Biochemist: The target is an SRPBCC domain-containing protein from Bacillota.

Target sequence: MDLIYEFFIHGEPEQIWNVIVSGQETKKVYFGSEIQSTFEIGSPVKYVGPGLDGPSTVHIHGKVLKYEPLKTFVHSYKGGNAYLGGDPRHKESRVSYTLDLIGSCTKLTLIHDHWSEGDPSYESTKKGWWMLLSSIKSLVETGKPLDFSLGLLHDYTE

Starting minibinder: DEYEEEIIKKIKKLIDEIKNDPNNPELYQRLYSTVQIVYQFIDPEDKELKKIFKEALELLAEYRKR

Structure prediction before any mutation:
């Protein structure tokens, strides 16, 4: 089933776009990961940061499928080898970001589709998008990303 | 699940690295990012995963108090 999110953010499309495509900004909301890409159609996309395999762990990788500045960015999506790279049920999917200016706010639409059947990351990714997109909204509106670390601890208390 | 077992093993190793170098902020950043990302890829209801996540999150919480 496709994952679809719509967030309404007080800010200009340029502010939100910068958070999506600038490595220094993705680092703040993508759990320490910097996007790396030339944004040319067919070129690689990687989200790289501290992780299980070291300080430059590849968390997500894919290829640019569409890039229209300030409007849409589409790339294929697969979890890095450190986490799910060897699981045959986890195959390449697709992520689409779309911005629409609506009066004094910008709508950010995220679609994550082309899921493989039985992908073990589906439910956790679904939850993770809520957290990430909420953090983008906070960063654009307040200058600060959200910090979920203490909330995660409560999920694991017995 | 063999993928979960491998991930748990790697997290335990990172926790051990922290115990041997407890003032290294890079190790805590790795742990923080790892917990966030694993949480997005793996079912948090797994008993052994819950246990190791609790340990990791307690280390992160203690580090933040410093």
């Amino acid at each position: 089933m496709d994952l679809i999110y719509e967030f309404f953010i007080h800010g200009e499309p340029e502010q939100i776009w910068n958070v999506i495509v600038s490595g220094q900004e993705t680092k703040k909301v993508y759990f320490g990961s910097e996007i790396q890409s030339t944004f040319e159609i067919g070129s690689p996309v990687k989200y790289v940061g501290p992780g299980l395999d070291g300080p430059s762990t590849v968390h997500i990788h894919g290829k640019v499928l569409k890039y229209e500045p300030l409007k849409t960015f589409v790339h294929s999506y697969k979890g890095g080898n450190a986490y799910l790279g060897g699981d045959p049920r986890h195959k390449e999917s697709r992520v689409s970001y779309t911005l629409d200016l609506i009066g004094s706010c910008t709508k950010l639409t995220l679609i994550h589709d082309h899921w493989s059947e039985g992908d073990p990351s589906y439910e956790s990714t679904k939850k993770g998008w809520w957290m990430l997109l909420s953090s983008i909204k906070s960063l654009v509106e307040t200058g600060k990303p959200l910090d979920f670390s203490l909330g995660l601890l409560h999920d694991y208390t017995e | 699940d063999e993928y979960e077992e491998e991930i748990i093993k790697k997290i335990k190793k990172l926790i051990d690295e922290i115990k041997n170098d407890p003032n290294n902020p890079e190790l805590y950043q790795r742990l923080y990012s790892t917990v966030q990302i694993v949480y997005q890829f793996i079912d948090p209801e797994d008993k052994e995963l819950k246990k190791i996540f609790k340990e990791a999150l307690e280390l992160l919480a203690e580090y933040r108090k410093r």

Structural biologist: Every structure and outcome here is a prediction, with no binding measurements behind it.

Biochemist: What happens with phenylalanine in place of the binder's Ile37 and isoleucine in place of Lys54?

Structural biologist: Computed binding goes up sharply, and this mutant becomes the current lead. The starting design has no reliable docked position. Now Phe37, in helix 2, sits against the target's Tyr30, Phe31, Ser33, His59 and Tyr83, while Ile54, in helix 3, meets its Tyr156. Both hydrophobic side chains plausibly suit their aromatic neighbours, but their contributions cannot be separated here.

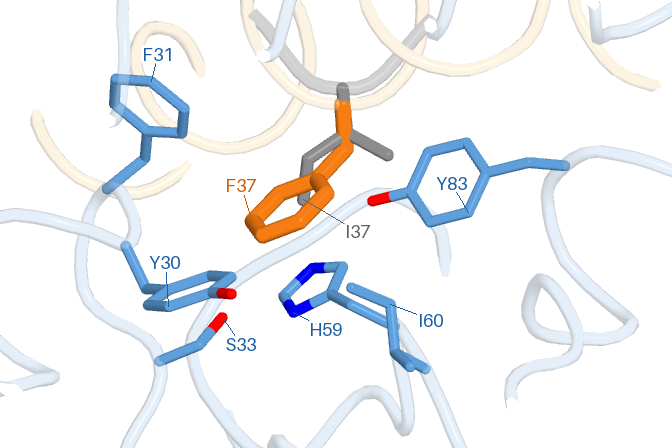
Phenylalanine in place of Ile37 near the target's Tyr30, Phe31, His59 and Tyr83, with the old side chain gray, the new one orange and target residues blue. Here and below, any dashes link polar atoms that lie close in one sampled model; some don't hold up in repeat predictions, and the text doesn't count them.

Biochemist: And tyrosine in place of Phe41, with methionine in place of Leu57?

Structural biologist: This mutant is predicted to bind far more weakly. In the current lead, Phe41 of helix 2 nestles among the target's Ile60, Tyr77, Gly79, Tyr83, Leu84 and Ser121, and Leu57 of helix 3 touches its Leu152 and Leu153. The mutant cannot be placed with confidence. The added hydroxyl may crowd the pocket, or methionine may fit poorly.

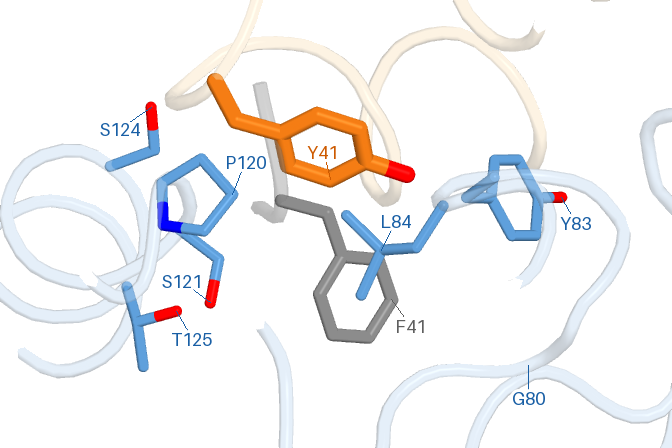
Tyrosine in place of Phe41, laid onto the earlier design's pose, near the target's Tyr83, Leu84 and Ser121.

Biochemist: What about aspartate in place of Glu58?

Structural biologist: Computed binding goes down. Glu58, in helix 3, leans on the target's Leu153, which aspartate hardly reaches. The charge is unchanged, so length probably matters. Elsewhere, the binder's Tyr32 loses a hydrogen bond to the backbone of the target's Phe148.

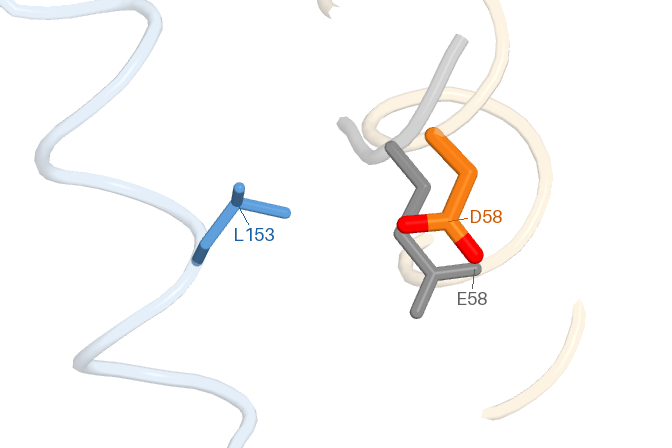
Aspartate in place of Glu58, beside the target's Leu153.

Biochemist: Suppose we put valine in place of Phe53 and glycine in place of Glu58.

Structural biologist: Weaker binding is predicted. Val53, in helix 3, still touches the target's Tyr156, though without an aromatic ring. Glycine gives up the contact with the target's Leu153 and tends to destabilize helices. Either edit could be responsible.

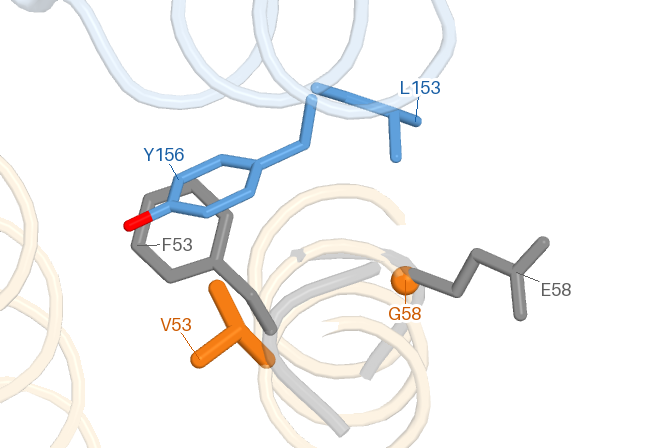
Valine in place of Phe53 and glycine in place of Glu58, with the target's Leu153 and Tyr156.

Biochemist: How does methionine in place of Gln36 fare?

Structural biologist: It is predicted to bind more tightly, and the edit joins the current lead. Gln36, in helix 2, rests against the target's Phe31. Methionine keeps that contact and also reaches Phe148 and Leu152. A flexible nonpolar chain likely suits this greasy patch better than an amide.

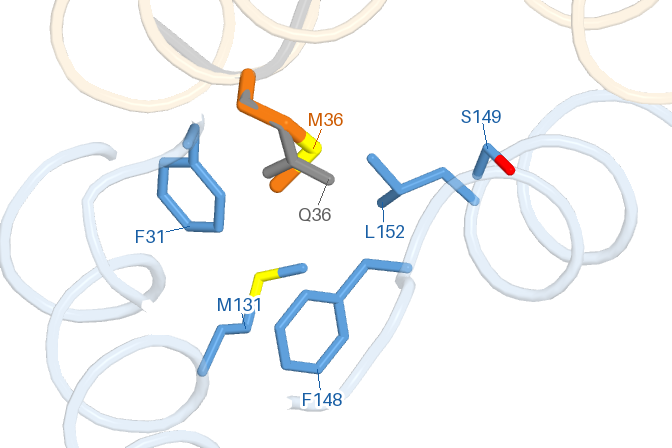
Methionine in place of Gln36, among the target's Phe31, Phe148 and Leu152.

Biochemist: What does leucine in place of Phe41 do?

Structural biologist: It sends computed binding down. Leucine retains the target's Ile60, Gly79 and Tyr83 but loses Tyr77 and Leu84. It is hydrophobic, yet apparently too small to fill the space the ring occupies.

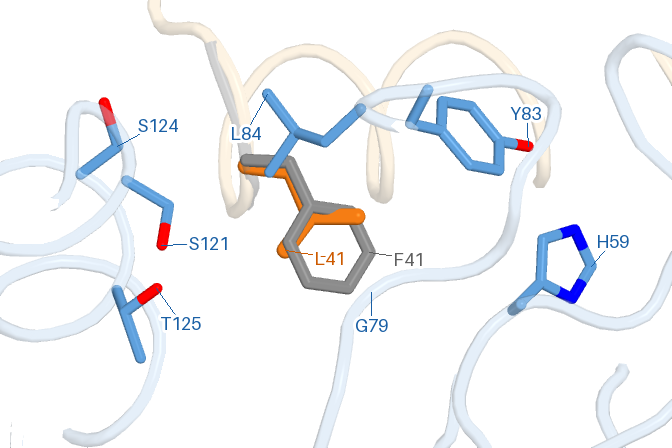
Leucine in place of Phe41, near the target's Gly79, Tyr83 and Leu84.

Biochemist: And lysine in place of Tyr32?

Structural biologist: The mutant is expected to bind more weakly. Tyr32, in helix 2, lies against the target's Phe31, Asp147 and Ser149 and hydrogen-bonds to the backbone of Phe148. Lysine trades all that for a salt bridge with Asp147, which seems not to repay the loss.

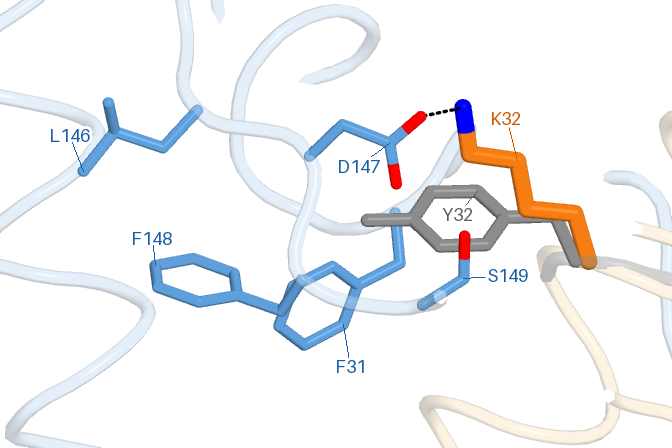
Lysine in place of Tyr32, near the target's Phe31, Asp147, Phe148 and Ser149.

Biochemist: What comes of glutamate in place of Gln40, plus arginine in place of Leu60?

Structural biologist: Computed binding goes down steeply. Position 40, in helix 2, keeps its backbone hydrogen bonding to the target's Thr125 but loses the bond to Tyr77. In helix 3, Leu60's contact with the target's Ser149 gives way to an arginine salt bridge with Asp147. Burying glutamate's charge could be costly, though the arginine may share the blame.

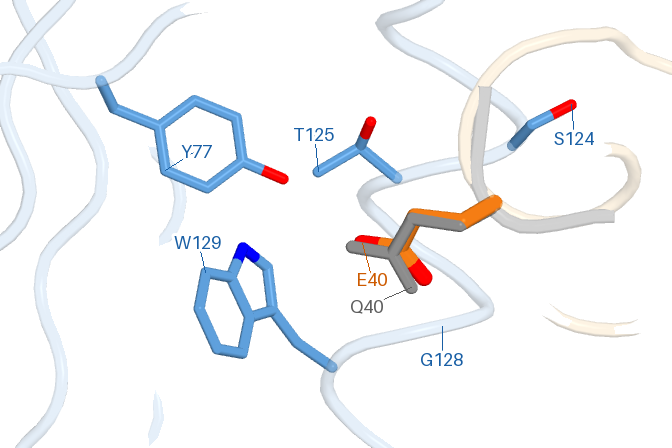
Glutamate in place of Gln40, near the target's Tyr77 and Thr125.

Biochemist: How about serine in place of Thr34?

Structural biologist: Computed binding holds about steady, so the current lead keeps threonine. Both residues, in helix 2, touch the target's Leu52 and hydrogen-bond to its backbone, and serine also meets Gly51. Threonine's methyl group looks dispensable here.

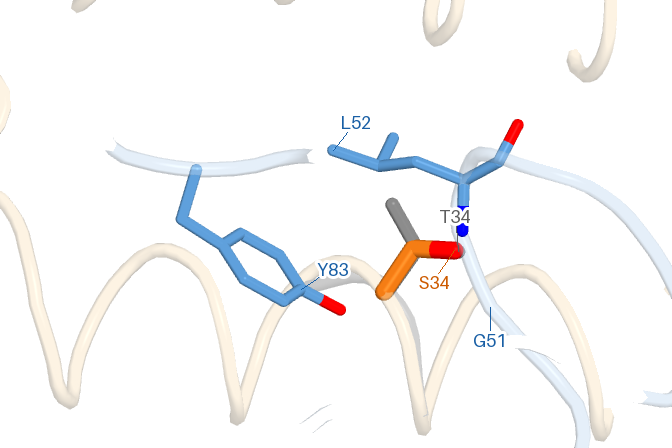
Serine in place of Thr34, beside the target's Gly51 and Leu52.

Biochemist: And methionine in place of Phe41?

Structural biologist: The prediction is weaker binding. Like leucine, methionine touches the target's Ile60, Gly79 and Tyr83 but misses Tyr77 and Leu84. The binder's Gln40 also loses its hydrogen bond to Tyr77. Flexibility seems a poor substitute for a broad, flat ring.

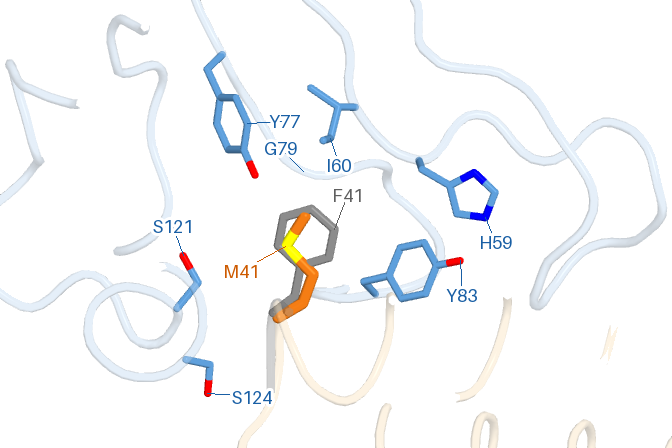
Methionine in place of Phe41, near the target's Ile60, Tyr77, Gly79 and Tyr83.

Biochemist: What about valine in place of Ile42?

Structural biologist: Predicted binding is essentially unchanged, and the edit is not kept. Ile42, in the loop after helix 2, only grazes the target's Tyr83, Leu84 and Ser124. Valine still brushes Tyr83 and Ser124, so there is probably little to lose.

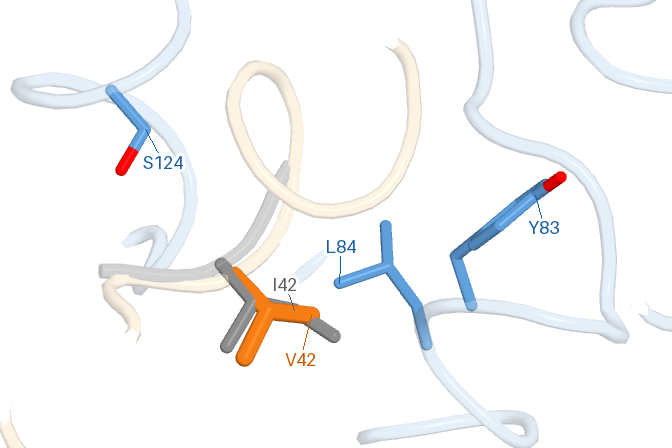
Valine in place of Ile42, near the target's Tyr83, Leu84 and Ser124.

Biochemist: What happens with asparagine in place of Phe37?

Structural biologist: Computed binding goes down. Asparagine hydrogen-bonds to the target's His59 and the backbone of Phe31, and still touches Tyr83, but the ring's packing against Tyr30, Phe31 and Ser33 disappears. The binder's Arg30 and Thr34 also lose their hydrogen bonds to the backbone of the target's Leu52. This site appears to value aromatic bulk over new polar bonds.

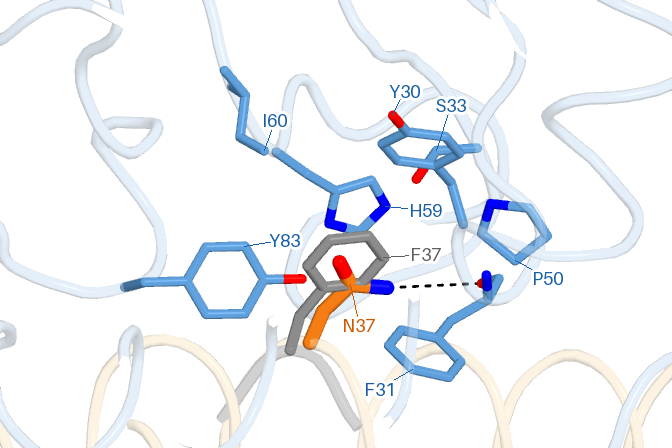
Asparagine in place of Phe37, among the target's Tyr30, Phe31, His59 and Tyr83.

Biochemist: And histidine in place of Phe53?

Structural biologist: It is predicted to bind more weakly. Histidine stays against the target's Tyr156 and even adds a hydrogen bond, so the local contacts do not readily explain the result. Shielding a more polar ring from water may cost more than that bond returns.

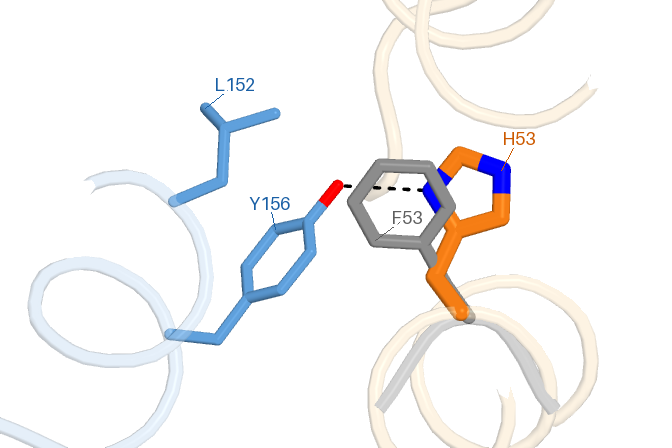
Histidine in place of Phe53, near the target's Leu152 and Tyr156.

Biochemist: What if serine in place of Thr34 is combined with leucine in place of Phe41?

Structural biologist: Far weaker binding is predicted. Ser34 keeps the hydrogen bond to the target's Leu52, while Leu41 again misses its Tyr77 and Leu84. The binder's Gln40 loses its bond to Tyr77 too. The single mutants point to leucine as the main cause, but the pair fares worse than either alone, so serine may be harmless only while the pocket is well filled.

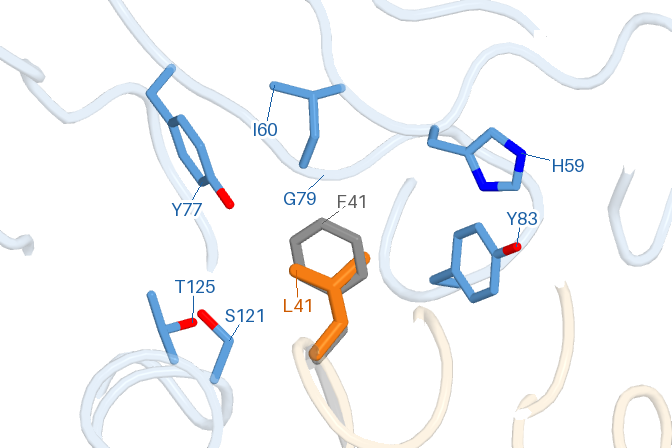
Leucine in place of Phe41, near the target's Ile60, Tyr77, Gly79 and Tyr83.

Biochemist: How about serine in place of Asp43, with arginine in place of Lys50?

Structural biologist: Computed binding barely moves, and neither edit is carried forward. Loop position 43 hydrogen-bonds to the target's Ser124 through its backbone, which serine does equally well. In helix 3, arginine keeps lysine's contact with the target's Tyr156 and adds a hydrogen bond to its backbone, with no evident net gain.

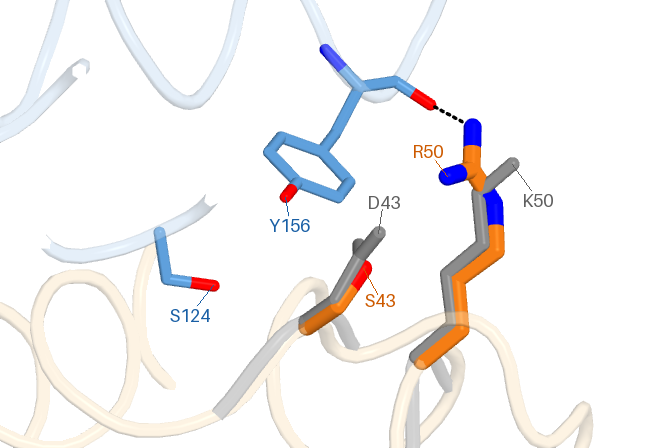
Arginine in place of Lys50 and serine in place of Asp43, with the target's Ser124 and Tyr156.

Biochemist: What does serine in place of Ile54 do?

Structural biologist: Here computed binding goes down. Isoleucine presses against the target's Tyr156, whereas small, polar serine only skims Leu153, Tyr156 and Thr157. That suggests hydrophobic bulk at position 54 contributes in its own right.

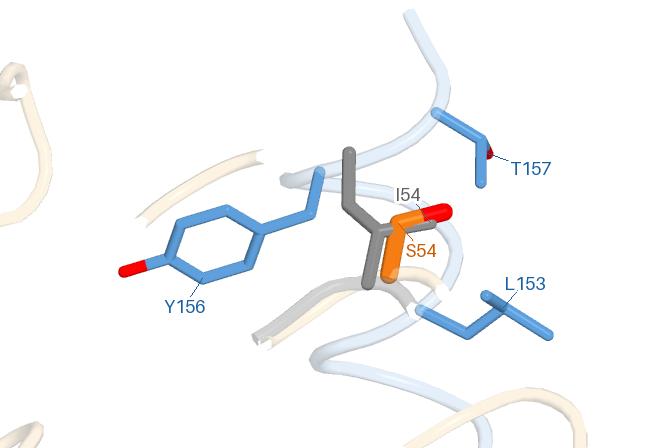
Serine in place of Ile54, near the target's Leu153, Tyr156 and Thr157.

Biochemist: And valine in place of Pro44?

Structural biologist: Computed binding goes up, and this mutant becomes the current lead. Both residues touch the target's Tyr156 from the loop between helices 2 and 3. What is new is a hydrogen bond from the backbone of the binder's Ile42 to the target's Ser124. Removing proline's constraint may let the loop settle, though the histidine mutant gains that bond too, so it cannot guarantee a benefit.

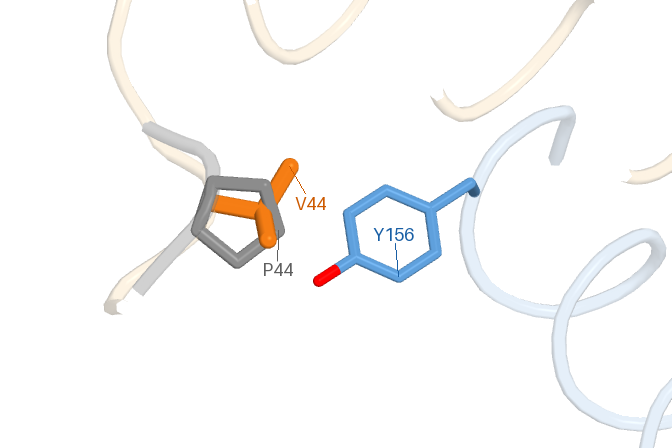
Valine in place of Pro44, beside the target's Tyr156.

Biochemist: Which design is best overall?

Structural biologist: That one, which carries Met36, Phe37, Val44 and Ile54. It has a confidently modelled interface and is predicted to bind far more tightly than the start.

Final sequence: DEYEEEIIKKIKKLIDEIKNDPNNPELYQRLYSTVMFVYQFIDVEDKELKKIFIEALELLAEYRKR

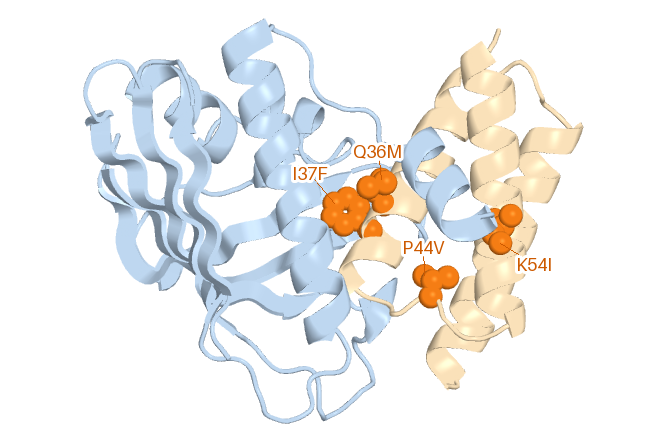
The whole final complex, with the target pale blue, the binder pale orange and the side chains that differ from the start as orange spheres.

Biochemist: So what does this target want from a binder?

Structural biologist: The predictions favor a largely aromatic, hydrophobic face on helix 2. They prefer phenylalanine at 37 and 41, on either side of the target's Tyr83, methionine at 36 to reach its Phe148 and Leu152, and tyrosine at 32 to combine packing with a hydrogen bond. The binder's Gln40 bonds to the target's Tyr77, and threonine or serine at 34 bonds to the backbone of its Leu52.

On helix 3, they favor Phe53 and Ile54 against the target's Tyr156, and a side chain at 58 long enough to reach its Leu153. The binder's Leu57 and Leu60 extend that face, though neither is changed alone. In the loop, valine is preferred to proline at 44, while 42 and 43 tolerate the substitutions tried.

The predictions argue against shrinking the aromatic anchors, or trading well-packed side chains for polar or charged ones, even when that brings a new hydrogen bond or salt bridge.